# Substitutions in a nanobody against a DUF4325 domain-containing protein

The target was a DUF4325 domain-containing protein from Bacteroidota, or possibly a single domain of it, with this sequence: MMRIEFSNIGKQLSTRVAGAAMRRQIIQGIEKNEKVVFDFSGVEIVSNSFADECFAKLMIHFDLPVVKEHTTFQNASPFIKTVIANSFKERL

The starting binder was a 122-residue nanobody (VHH): QVQLVESGGALVQPGGSLRLSCAASGFTFGDSLMRWYRQAPGKEREWVAGISGYRSGTSYEDSVEGRFTISRDDARNTVYLQMNSLKPEDTAVYYCTKFGRDPVTKKYQNYWGQGTQVTVSS

Backbone model:
């Protein structure tokens, strides 16, 4: 199991650079058959660009069912969940 | 049993073109996301391009976008990589890959072909 505490990046997740760096770690975890837990405790905002770069772009490397089987979201506000869900939807 | 067999690698001049093929068997090809990776001497394997199993698009690593085109032929269970405007830094072993569930172990793993050598040299 791999746990990612997004508050270690900051209270606001807003840059594509940070999103891309984190996506690379997530890819490595999935390829090792690890469950990747996304912990949003302490995170206030996720921008559309961070959501696309970090999460939606996982679909470049894996089919959506694979992403869903290997990932889980914890402590995300309804607003954060909506931003992330919309980012996936835009790439479907 | 998943098998991926690459072909088409060659020695070419800078600015030249090659088309790589990957013959696939042992899985449901038409709904699988397929990828090309490459490994240059002394470097780690790096992702080059991906193509999804449905009409969703193609994706490319920045340094090859505009020069390389990934495509697929579901009737022949084959993935292609058309490489144009080749540069010496494209010299590598090219691998066709997929990430999928092994039907026996039920665990996901990467499947790799043996690779095909591309050398771009003046």
């Amino acid at each position: 199991m791999m746990r990612i505490e997004f508050s270690n990046i900051g209270k606001q997740l807003s840059t594509r650079v940070a999103g891309a760096a984190m996506r690379r770690q997530i890819i490595q975890g999935i390829e090792k058959n690890e469950k990747v837990v996304f912990d949003f405790s302490g995170v206030e905002i996720v921008s559309n660009s961070f959501a696309d770069e970090c999460f939606a772009k996982l679909m470049i490397h894996f089919d959506l069912p694979v992403v869903k089987e290997h990932t889980t979201f914890q402590n995300a506000s309804p607003f954060i969940k909506t931003v992330i869900a919309n980012s996936f939807k835009e790439r479907l | 049993q998943v098998q991926l067999v690459e072909s088409g690698g060659a020695l070419v001049q800078p600015g030249g073109s090659l088309r790589l093929s990957c013959a696939a068997s042992g899985f449901t090809f038409g709904d699988s996301l397929m990828r090309w990776y490459r490994q240059a001497p002394g470097k780690e394997r790096e992702w080059v391009a991906g193509i999804s199993g449905y009409r969703s698009g193609t994706s490319y690593e920045d340094s090859v976008e505009g020069r390389f085109t990934i495509s697929r032929d579901d009737a022949r269970n084959t993935v292609y990589l058309q490489m144009n405007s080749l540069k010496p830094e494209d010299t590598a072993v090219y691998y066709c890959t997929k990430f999928g569930r092994d039907p026996v172990t039920k665990k996901y793993q990467n499947y790799w072909g043996q690779g095909t050598q591309v050398t771009v040299s003046s």

Residues are numbered sequentially along each chain, without an antibody numbering scheme. All structures and binding effects described here were computed, not measured.

The site on the target was largely helical. Ile30, Ile60, Val66 and the loop residue Phe62 offered nonpolar surface, interspersed with polar Asn33, His61 and His70 and acidic Glu31, Asp63 and Glu69.

In the starting model, the binder's CDR3 set Phe99 against the nonpolar patch around target Phe62, while its Arg101 and Tyr108 reached target Glu69. From CDR1, Leu33 lay against the target's His61 to Asp63 stretch, and Arg35 paired with target Glu31. Framework Trp47 and CDR2 Ser59 both rested on target Ile60. Each variant was compared with the parent, meaning the best design up to that point.

## 1. D31N

Binder Asp31, in CDR1, only grazed target Asp63. With D31N in place, predicted binding stayed level, and the parent was retained. The asparagine was just as peripheral. Removing a negative charge near another acid can relieve repulsion, but these two were probably too loosely associated for it to matter.

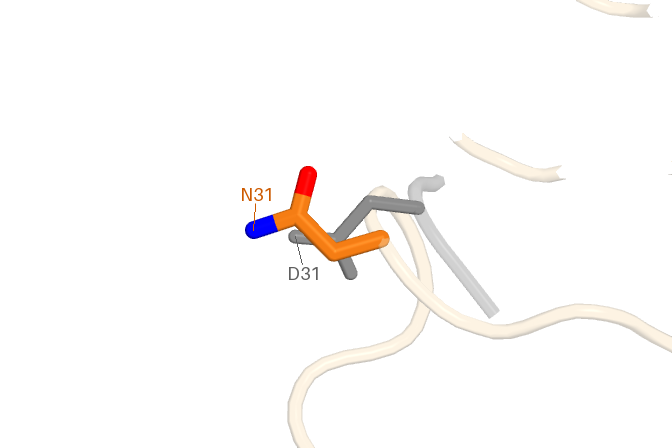
Close-up of D31N, with the old side chain gray and the new one orange; target residues, blue in these views, are too distant to appear here. Here and below, any dashes link polar atoms that lie close in one sampled model; the description keeps to bonds found in a majority of the models.

## 2. Y108N

Tyr108 in CDR3 lay against target Val66, Glu69 and His70, hydrogen-bonded to Glu69, and made a backbone hydrogen bond to target Asn33. The aromatic-to-amide substitution Y108N left the binder's predicted affinity about where it was, and was not kept.

Asn108 gave up the packing and the backbone bond but hydrogen-bonded to target Glu69 and His70. Elsewhere, binder Leu33 reached target Ile60, and binder Tyr37 bonded to target Glu31. These gains may have offset the loss of the ring.

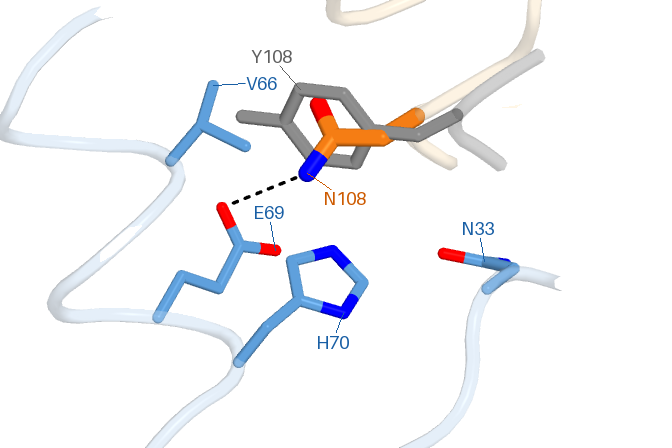
Y108N beside target Asn33, Val66, Glu69 and His70.

## 3. S59F

Ser59 in CDR2 rested on target Ile60. Put simply, S59F was predicted to make the binder stick about as tightly as before, so the serine stayed. The phenylalanine met the same isoleucine and found no further partner, which suggests that its extra surface went largely unused.

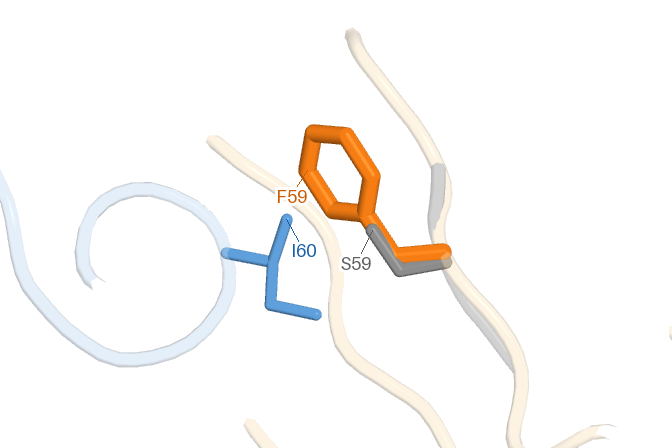
S59F next to target Ile60.

## 4. Y108M

Methionine replaced binder Tyr108, with its packing along target Val66, Glu69 and His70 and its hydrogen bonds to Asn33 and Glu69. Incorporating Y108M reduced predicted affinity, and the variant was set aside. It could not be placed reliably on the target, so its contacts were unknown. A flexible thioether may have been a poor replacement for a side chain that donated a hydrogen bond to Glu69.

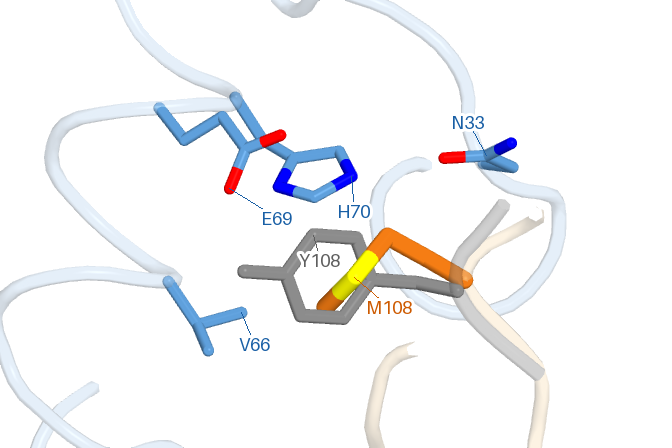
Y108M with target Asn33, Val66, Glu69 and His70.

## 5. Y108T

The same binder tyrosine, lying across target Val66, Glu69 and His70, was next changed to threonine. In terms of predicted binding, the Y108T variant was impaired, and Tyr108 remained.

No dependable pose emerged here either. Threonine has a hydroxyl, but on a short, branched side chain. Taken with the asparagine and methionine results, this suggested that the position needed a hydrogen-bond donor with enough reach to meet target Glu69.

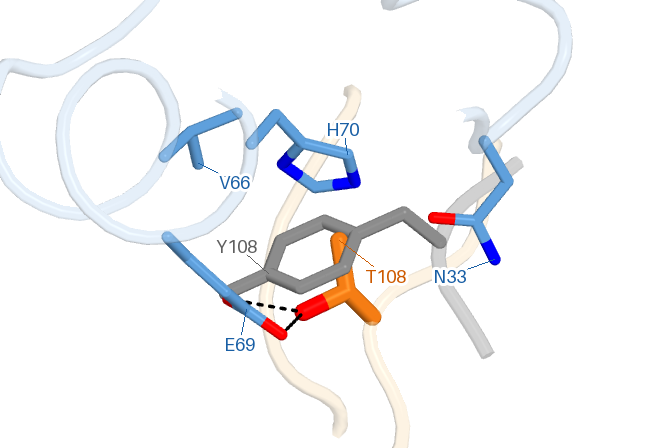
Y108T and target residues Asn33, Val66, Glu69 and His70.

## 6. S32H

Ser32 in CDR1, which had only marginal contact with target Asp63, became histidine. Predicted affinity for the S32H variant stayed about the same, and the parent stood.

His32 remained at the fringe. New contacts appeared elsewhere, from binder Leu33, Tyr37 and Phe99 to target Ile60, Glu31 and His70 respectively, but they brought no evident advantage.

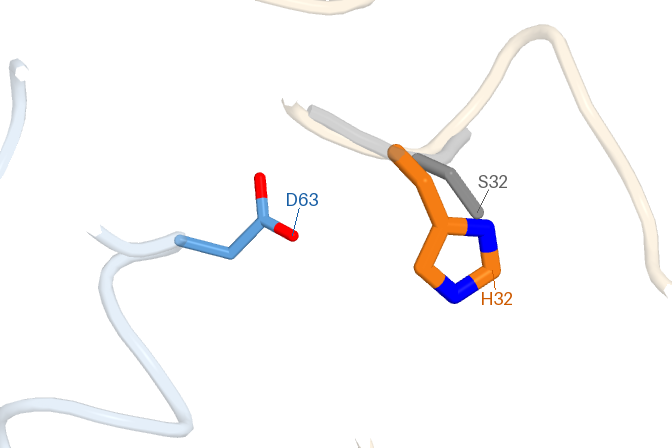
S32H near target Asp63.

## 7. F99I

Phe99 in CDR3, nestled against target Ile30, Glu31, Phe62 and Val66, was exchanged for isoleucine. With F99I in place, predicted binding fell sharply, and the substitution was dropped. The modelled complex was too uncertain for its contacts to be read. Isoleucine is hydrophobic too, but its smaller, branched side chain probably could not cover the patch as a flat ring did.

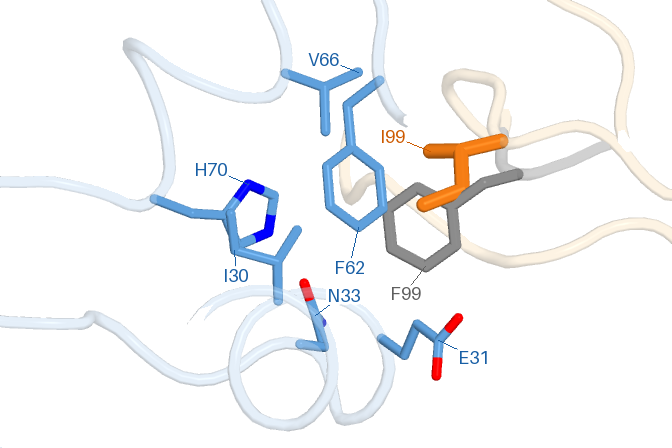
F99I among target Ile30, Glu31, Phe62 and Val66.

## 8. F99K

Lysine then took the place of the binder ring that touched target Ile30, Glu31, Phe62 and Val66. The charge-adding substitution F99K greatly weakened computed binding to the target and was discarded.

There was no trustworthy pose to inspect. Although target Glu31 could in principle pair with a lysine, burying a charge among the nonpolar residues while losing the ring was probably too costly.

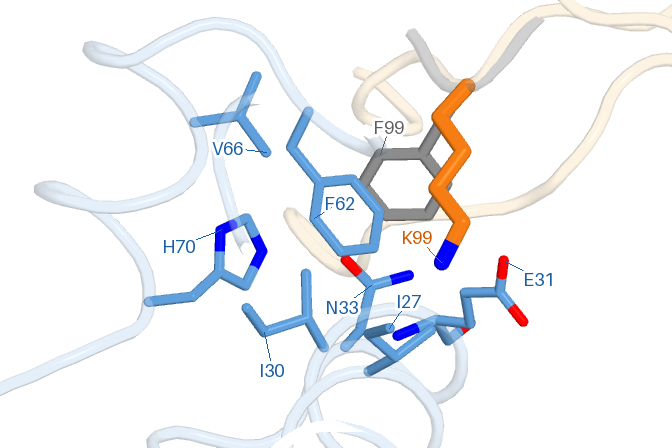
The F99K variant laid onto the parent's pose, with target Ile27, Ile30, Glu31, Phe62 and Val66.

## 9. F99L

Leucine was also tried for binder Phe99, opposite target Ile30, Glu31, Phe62 and Val66. In short, F99L was predicted to make the binder hold much less tightly, and phenylalanine was retained.

The binding geometry was again unresolved. Leucine carries neither a charge nor isoleucine's branch next to the backbone, so the simplest inference was that all three replacements lacked the size and flat shape of the aromatic ring.

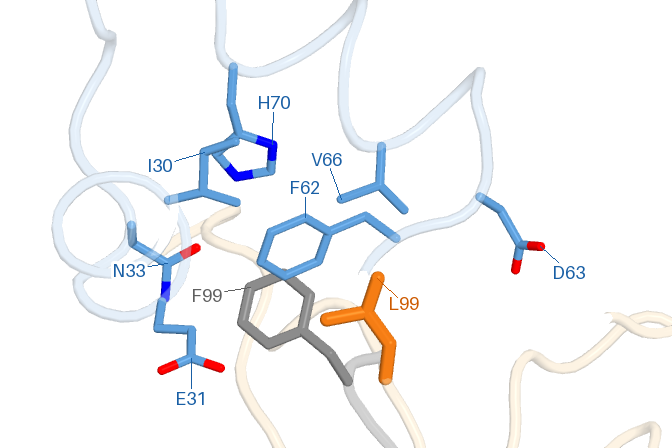
The F99L variant superposed on the parent's pose, near target Ile30, Glu31, Phe62 and Val66.

## 10. D31Y

Binder Asp31, on the outskirts of the site near target Asp63, was replaced with tyrosine. Incorporating D31Y did not appreciably alter predicted affinity, and the parent was unchanged. Even this large side chain only brushed Asp63. As with asparagine, the position seemed too remote to influence the interface.

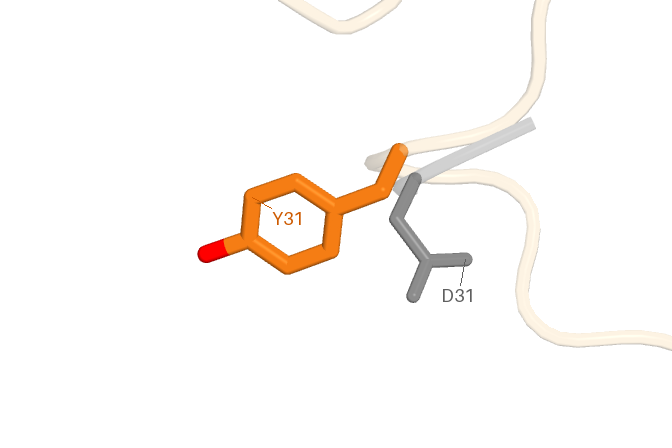
D31Y, with no target residue near enough to be drawn.

## 11. L33A

Leu33 in CDR1 leaned on target His61 and Phe62 and made a backbone hydrogen bond to Asp63. It was trimmed to alanine. As far as predicted binding went, the L33A variant was improved, and it became the parent.

Ala33 kept those contacts while the binder shifted on the target. Binder Tyr37 gained a hydrogen bond to target Glu31, binder Tyr54 met target Leu92, and binder Lys98 formed a salt bridge with target Asp63. Framework Trp47 lost its contact with target Ile60. The smaller side chain probably let the nanobody settle into a position that suited its other residues better.

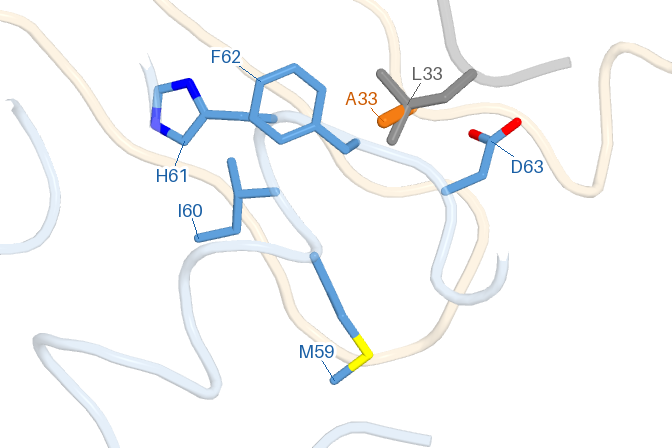
L33A against the target stretch from Met59 to Asp63.

## 12. M34L

Met34 in CDR1, which scarcely reached target Ile60, was changed to leucine. Predicted affinity for the M34L variant went up, so the parent now carried both L33A and M34L.

Leu34 was no more engaged with the target, and the contacts did not explain the gain. This position usually points into a nanobody's core, so an effect on how CDR1 was supported is possible.

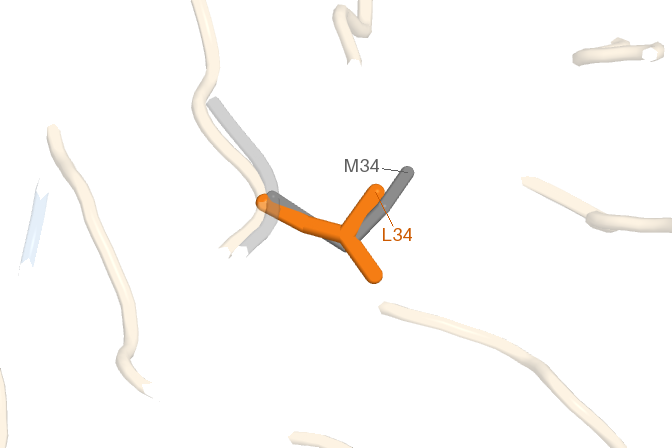
M34L, with no target residue within drawing distance.

## 13. R35Y

In this parent, CDR1 Arg35 formed a salt bridge with target Glu31 and lay against His61. With R35Y in place, modelled binding dropped steeply, and the arginine was kept.

Tyr35 still touched target His61, but the salt bridge was gone, as was a hydrogen bond from binder Asn110 to target Glu31. A rigid, bulky ring may have fitted poorly here and disturbed the polar contacts around that glutamate.

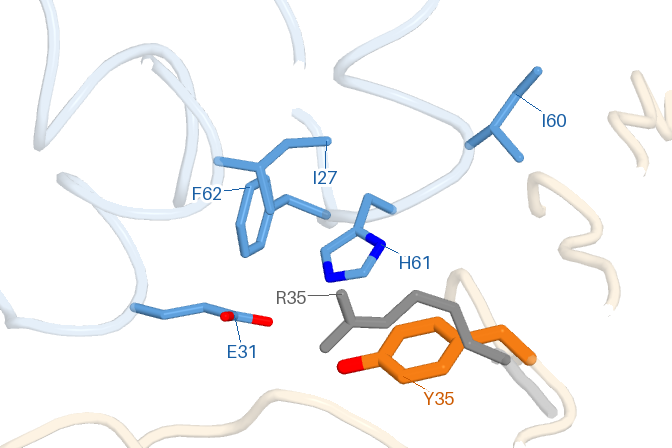
R35Y with target Ile27, Glu31, Ile60, His61 and Phe62.

## 14. R35S

Binder Arg35, the partner of target Glu31 and His61, was next shortened to serine. This truncation, R35S, left predicted binding essentially as it was and was not carried forward.

Ser35 made no salt bridge and hardly met His61. Binder Tyr37 gained a hydrogen bond to that histidine, while binder Arg55 lost contact with target Leu92. The salt bridge thus appeared dispensable, and the tyrosine's penalty more likely came from its bulk or from losing the binder's Asn110 bond, which serine preserved.

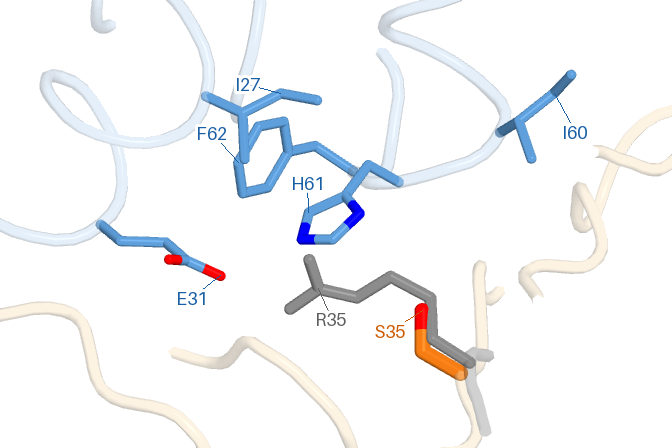
R35S facing target Ile27, Glu31, Ile60, His61 and Phe62.

## 15. F99Y

This substitution added a hydroxyl to binder Phe99, which still sat against target Ile30, Glu31, Phe62 and Val66. Put plainly, F99Y was predicted to loosen the binder's grip, and it was not adopted.

Tyr99 kept the packing and added a hydrogen bond to the backbone of target Ile30. However, binder Tyr108 traded its backbone bond to target Asn33 for simple packing, and binder Asn110 lost its bond to target Glu31. Accommodating the hydroxyl apparently cost more than it returned, though keeping the ring may explain why the penalty was milder than for the nonaromatic replacements.

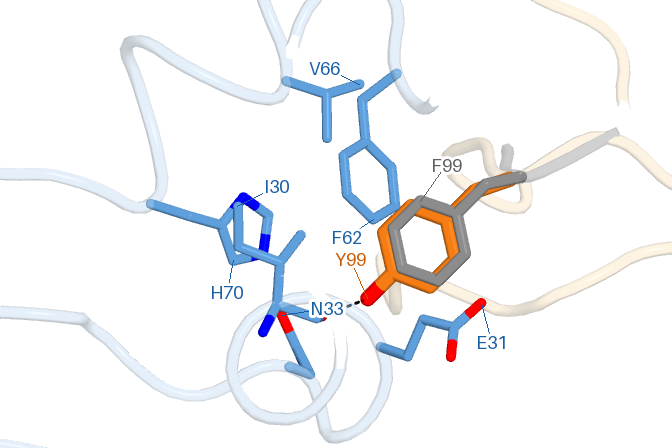
F99Y amid target Ile30, Glu31, Asn33, Phe62 and Val66.

## 16. A33M

Binder Ala33, which touched target His61 and Phe62 and made a backbone hydrogen bond to Asp63, was lengthened to methionine. Incorporating A33M cut predicted affinity severely, so alanine stayed.

Met33 packed against target Ile60 as well as His61 and Phe62, and binder Trp47 regained Ile60. Yet target Asp63 lost both the backbone bond and its salt bridge with binder Lys98. Together with the leucine result, this suggested that bulk here kept the binder from fully engaging Asp63.

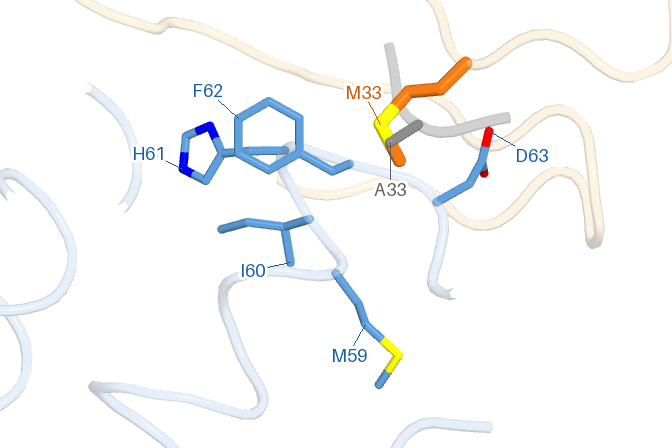
A33M alongside target Met59, Ile60, His61, Phe62 and Asp63.

## 17. G50R

Gly50 in CDR2, in only glancing contact with target Ile60, became arginine. In its computed binding, the G50R variant was badly impaired, and it was left behind.

Arg50 lay on Ile60 and hydrogen-bonded to the backbone of target Met59, and the pose shifted. Binder Arg35, Tyr37 and Trp47 found new contacts on target Ile60 or His61. Meanwhile, binder Ala33 came away from target His61 and Phe62, and Arg35 lost its salt bridge to target Glu31. The long side chain seemed to lever the nanobody out of its favorable seating.

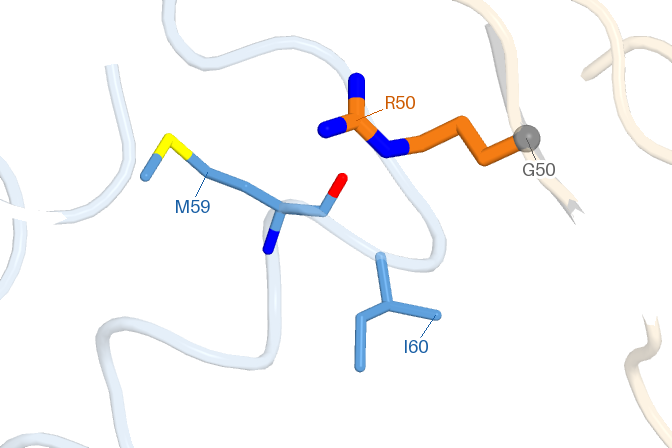
G50R with target Met59 and Ile60, the parent binder laid onto the variant's pose.

## 18. T58V

Thr58 in CDR2, which only skimmed target Ile60, was replaced with the similarly shaped valine. Expected affinity for the T58V variant held steady, and threonine was retained. Val58 was equally marginal, so exchanging a hydroxyl for a methyl probably changed little at the interface.

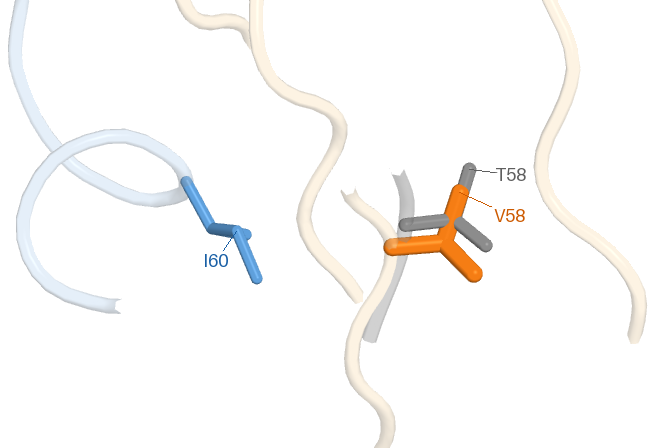
T58V near target Ile60.

## 19. G57D

Gly57 in CDR2 lay at the limit of contact with target Ile60 and Arg91. With G57D in place, predicted binding rose markedly, and this variant became the parent.

Asp57 packed against Ile60 and formed a salt bridge with Arg91, while binder Arg55 gained contact with target Glu90. The short acidic side chain probably suited this spot because it filled unused space and placed its charge beside a basic residue in an otherwise rather acidic site.

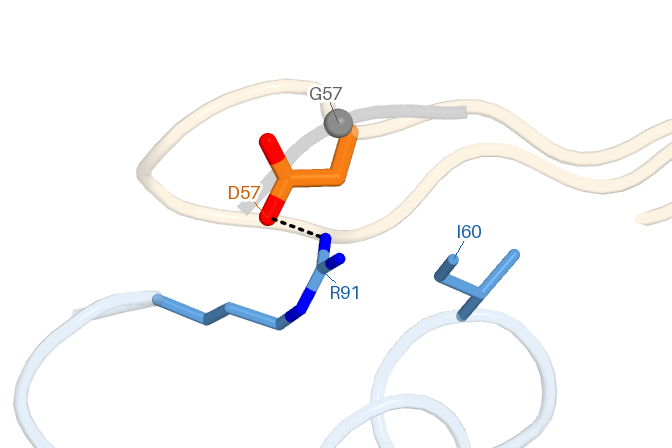
G57D with target Ile60 and Arg91.

## The final design

The best design overall carried L33A, M34L and G57D and was predicted to bind far better than the start: QVQLVESGGALVQPGGSLRLSCAASGFTFGDSALRWYRQAPGKEREWVAGISGYRSDTSYEDSVEGRFTISRDDARNTVYLQMNSLKPEDTAVYYCTKFGRDPVTKKYQNYWGQGTQVTVSS

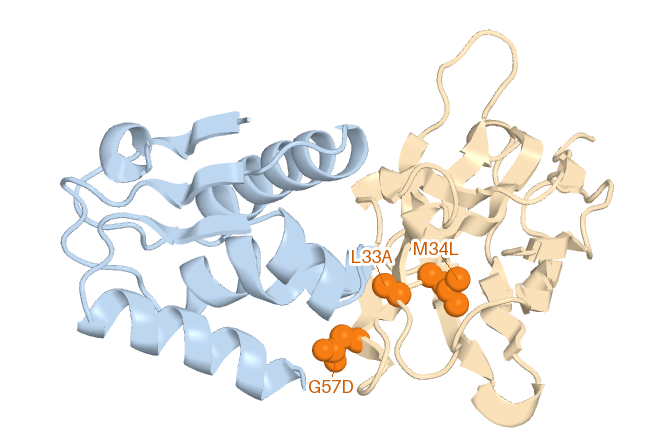
The final complex, with the target pale blue, the binder pale orange and the side chains that differ from the start as orange spheres.

## What this target wants from a binder

In the confidently modelled final interface, CDR3 covered the target's nonpolar patch. The predictions favored phenylalanine at binder position 99, against target Ile30, Phe62 and Val66, over every alternative tried. At binder position 108 they favored a side chain able to hydrogen-bond to target Glu69, either tyrosine or asparagine.

In CDR1 they favored a small alanine at 33 against target His61 and Phe62, with its backbone and binder Lys98 both engaging target Asp63. Leucine was preferred at 34, for reasons the contacts did not reveal. Binder Arg35, Tyr37 and Asn110 surrounded target Glu31, although serine could stand in for the arginine. In CDR2, the preference was for aspartate at 57 opposite target Arg91, with binder Tyr54 and Arg55 covering the target's Glu90 to Leu92 stretch.

The predictions argued against removing or hydroxylating the binder's ring at 99, and against methionine or threonine at 108, long side chains at 33, tyrosine at 35 and arginine at 50. The substitutions tried at 31, 32, 58 and 59 made little difference. Added bulk was favored where it met a complementary partner without displacing the contacts already made.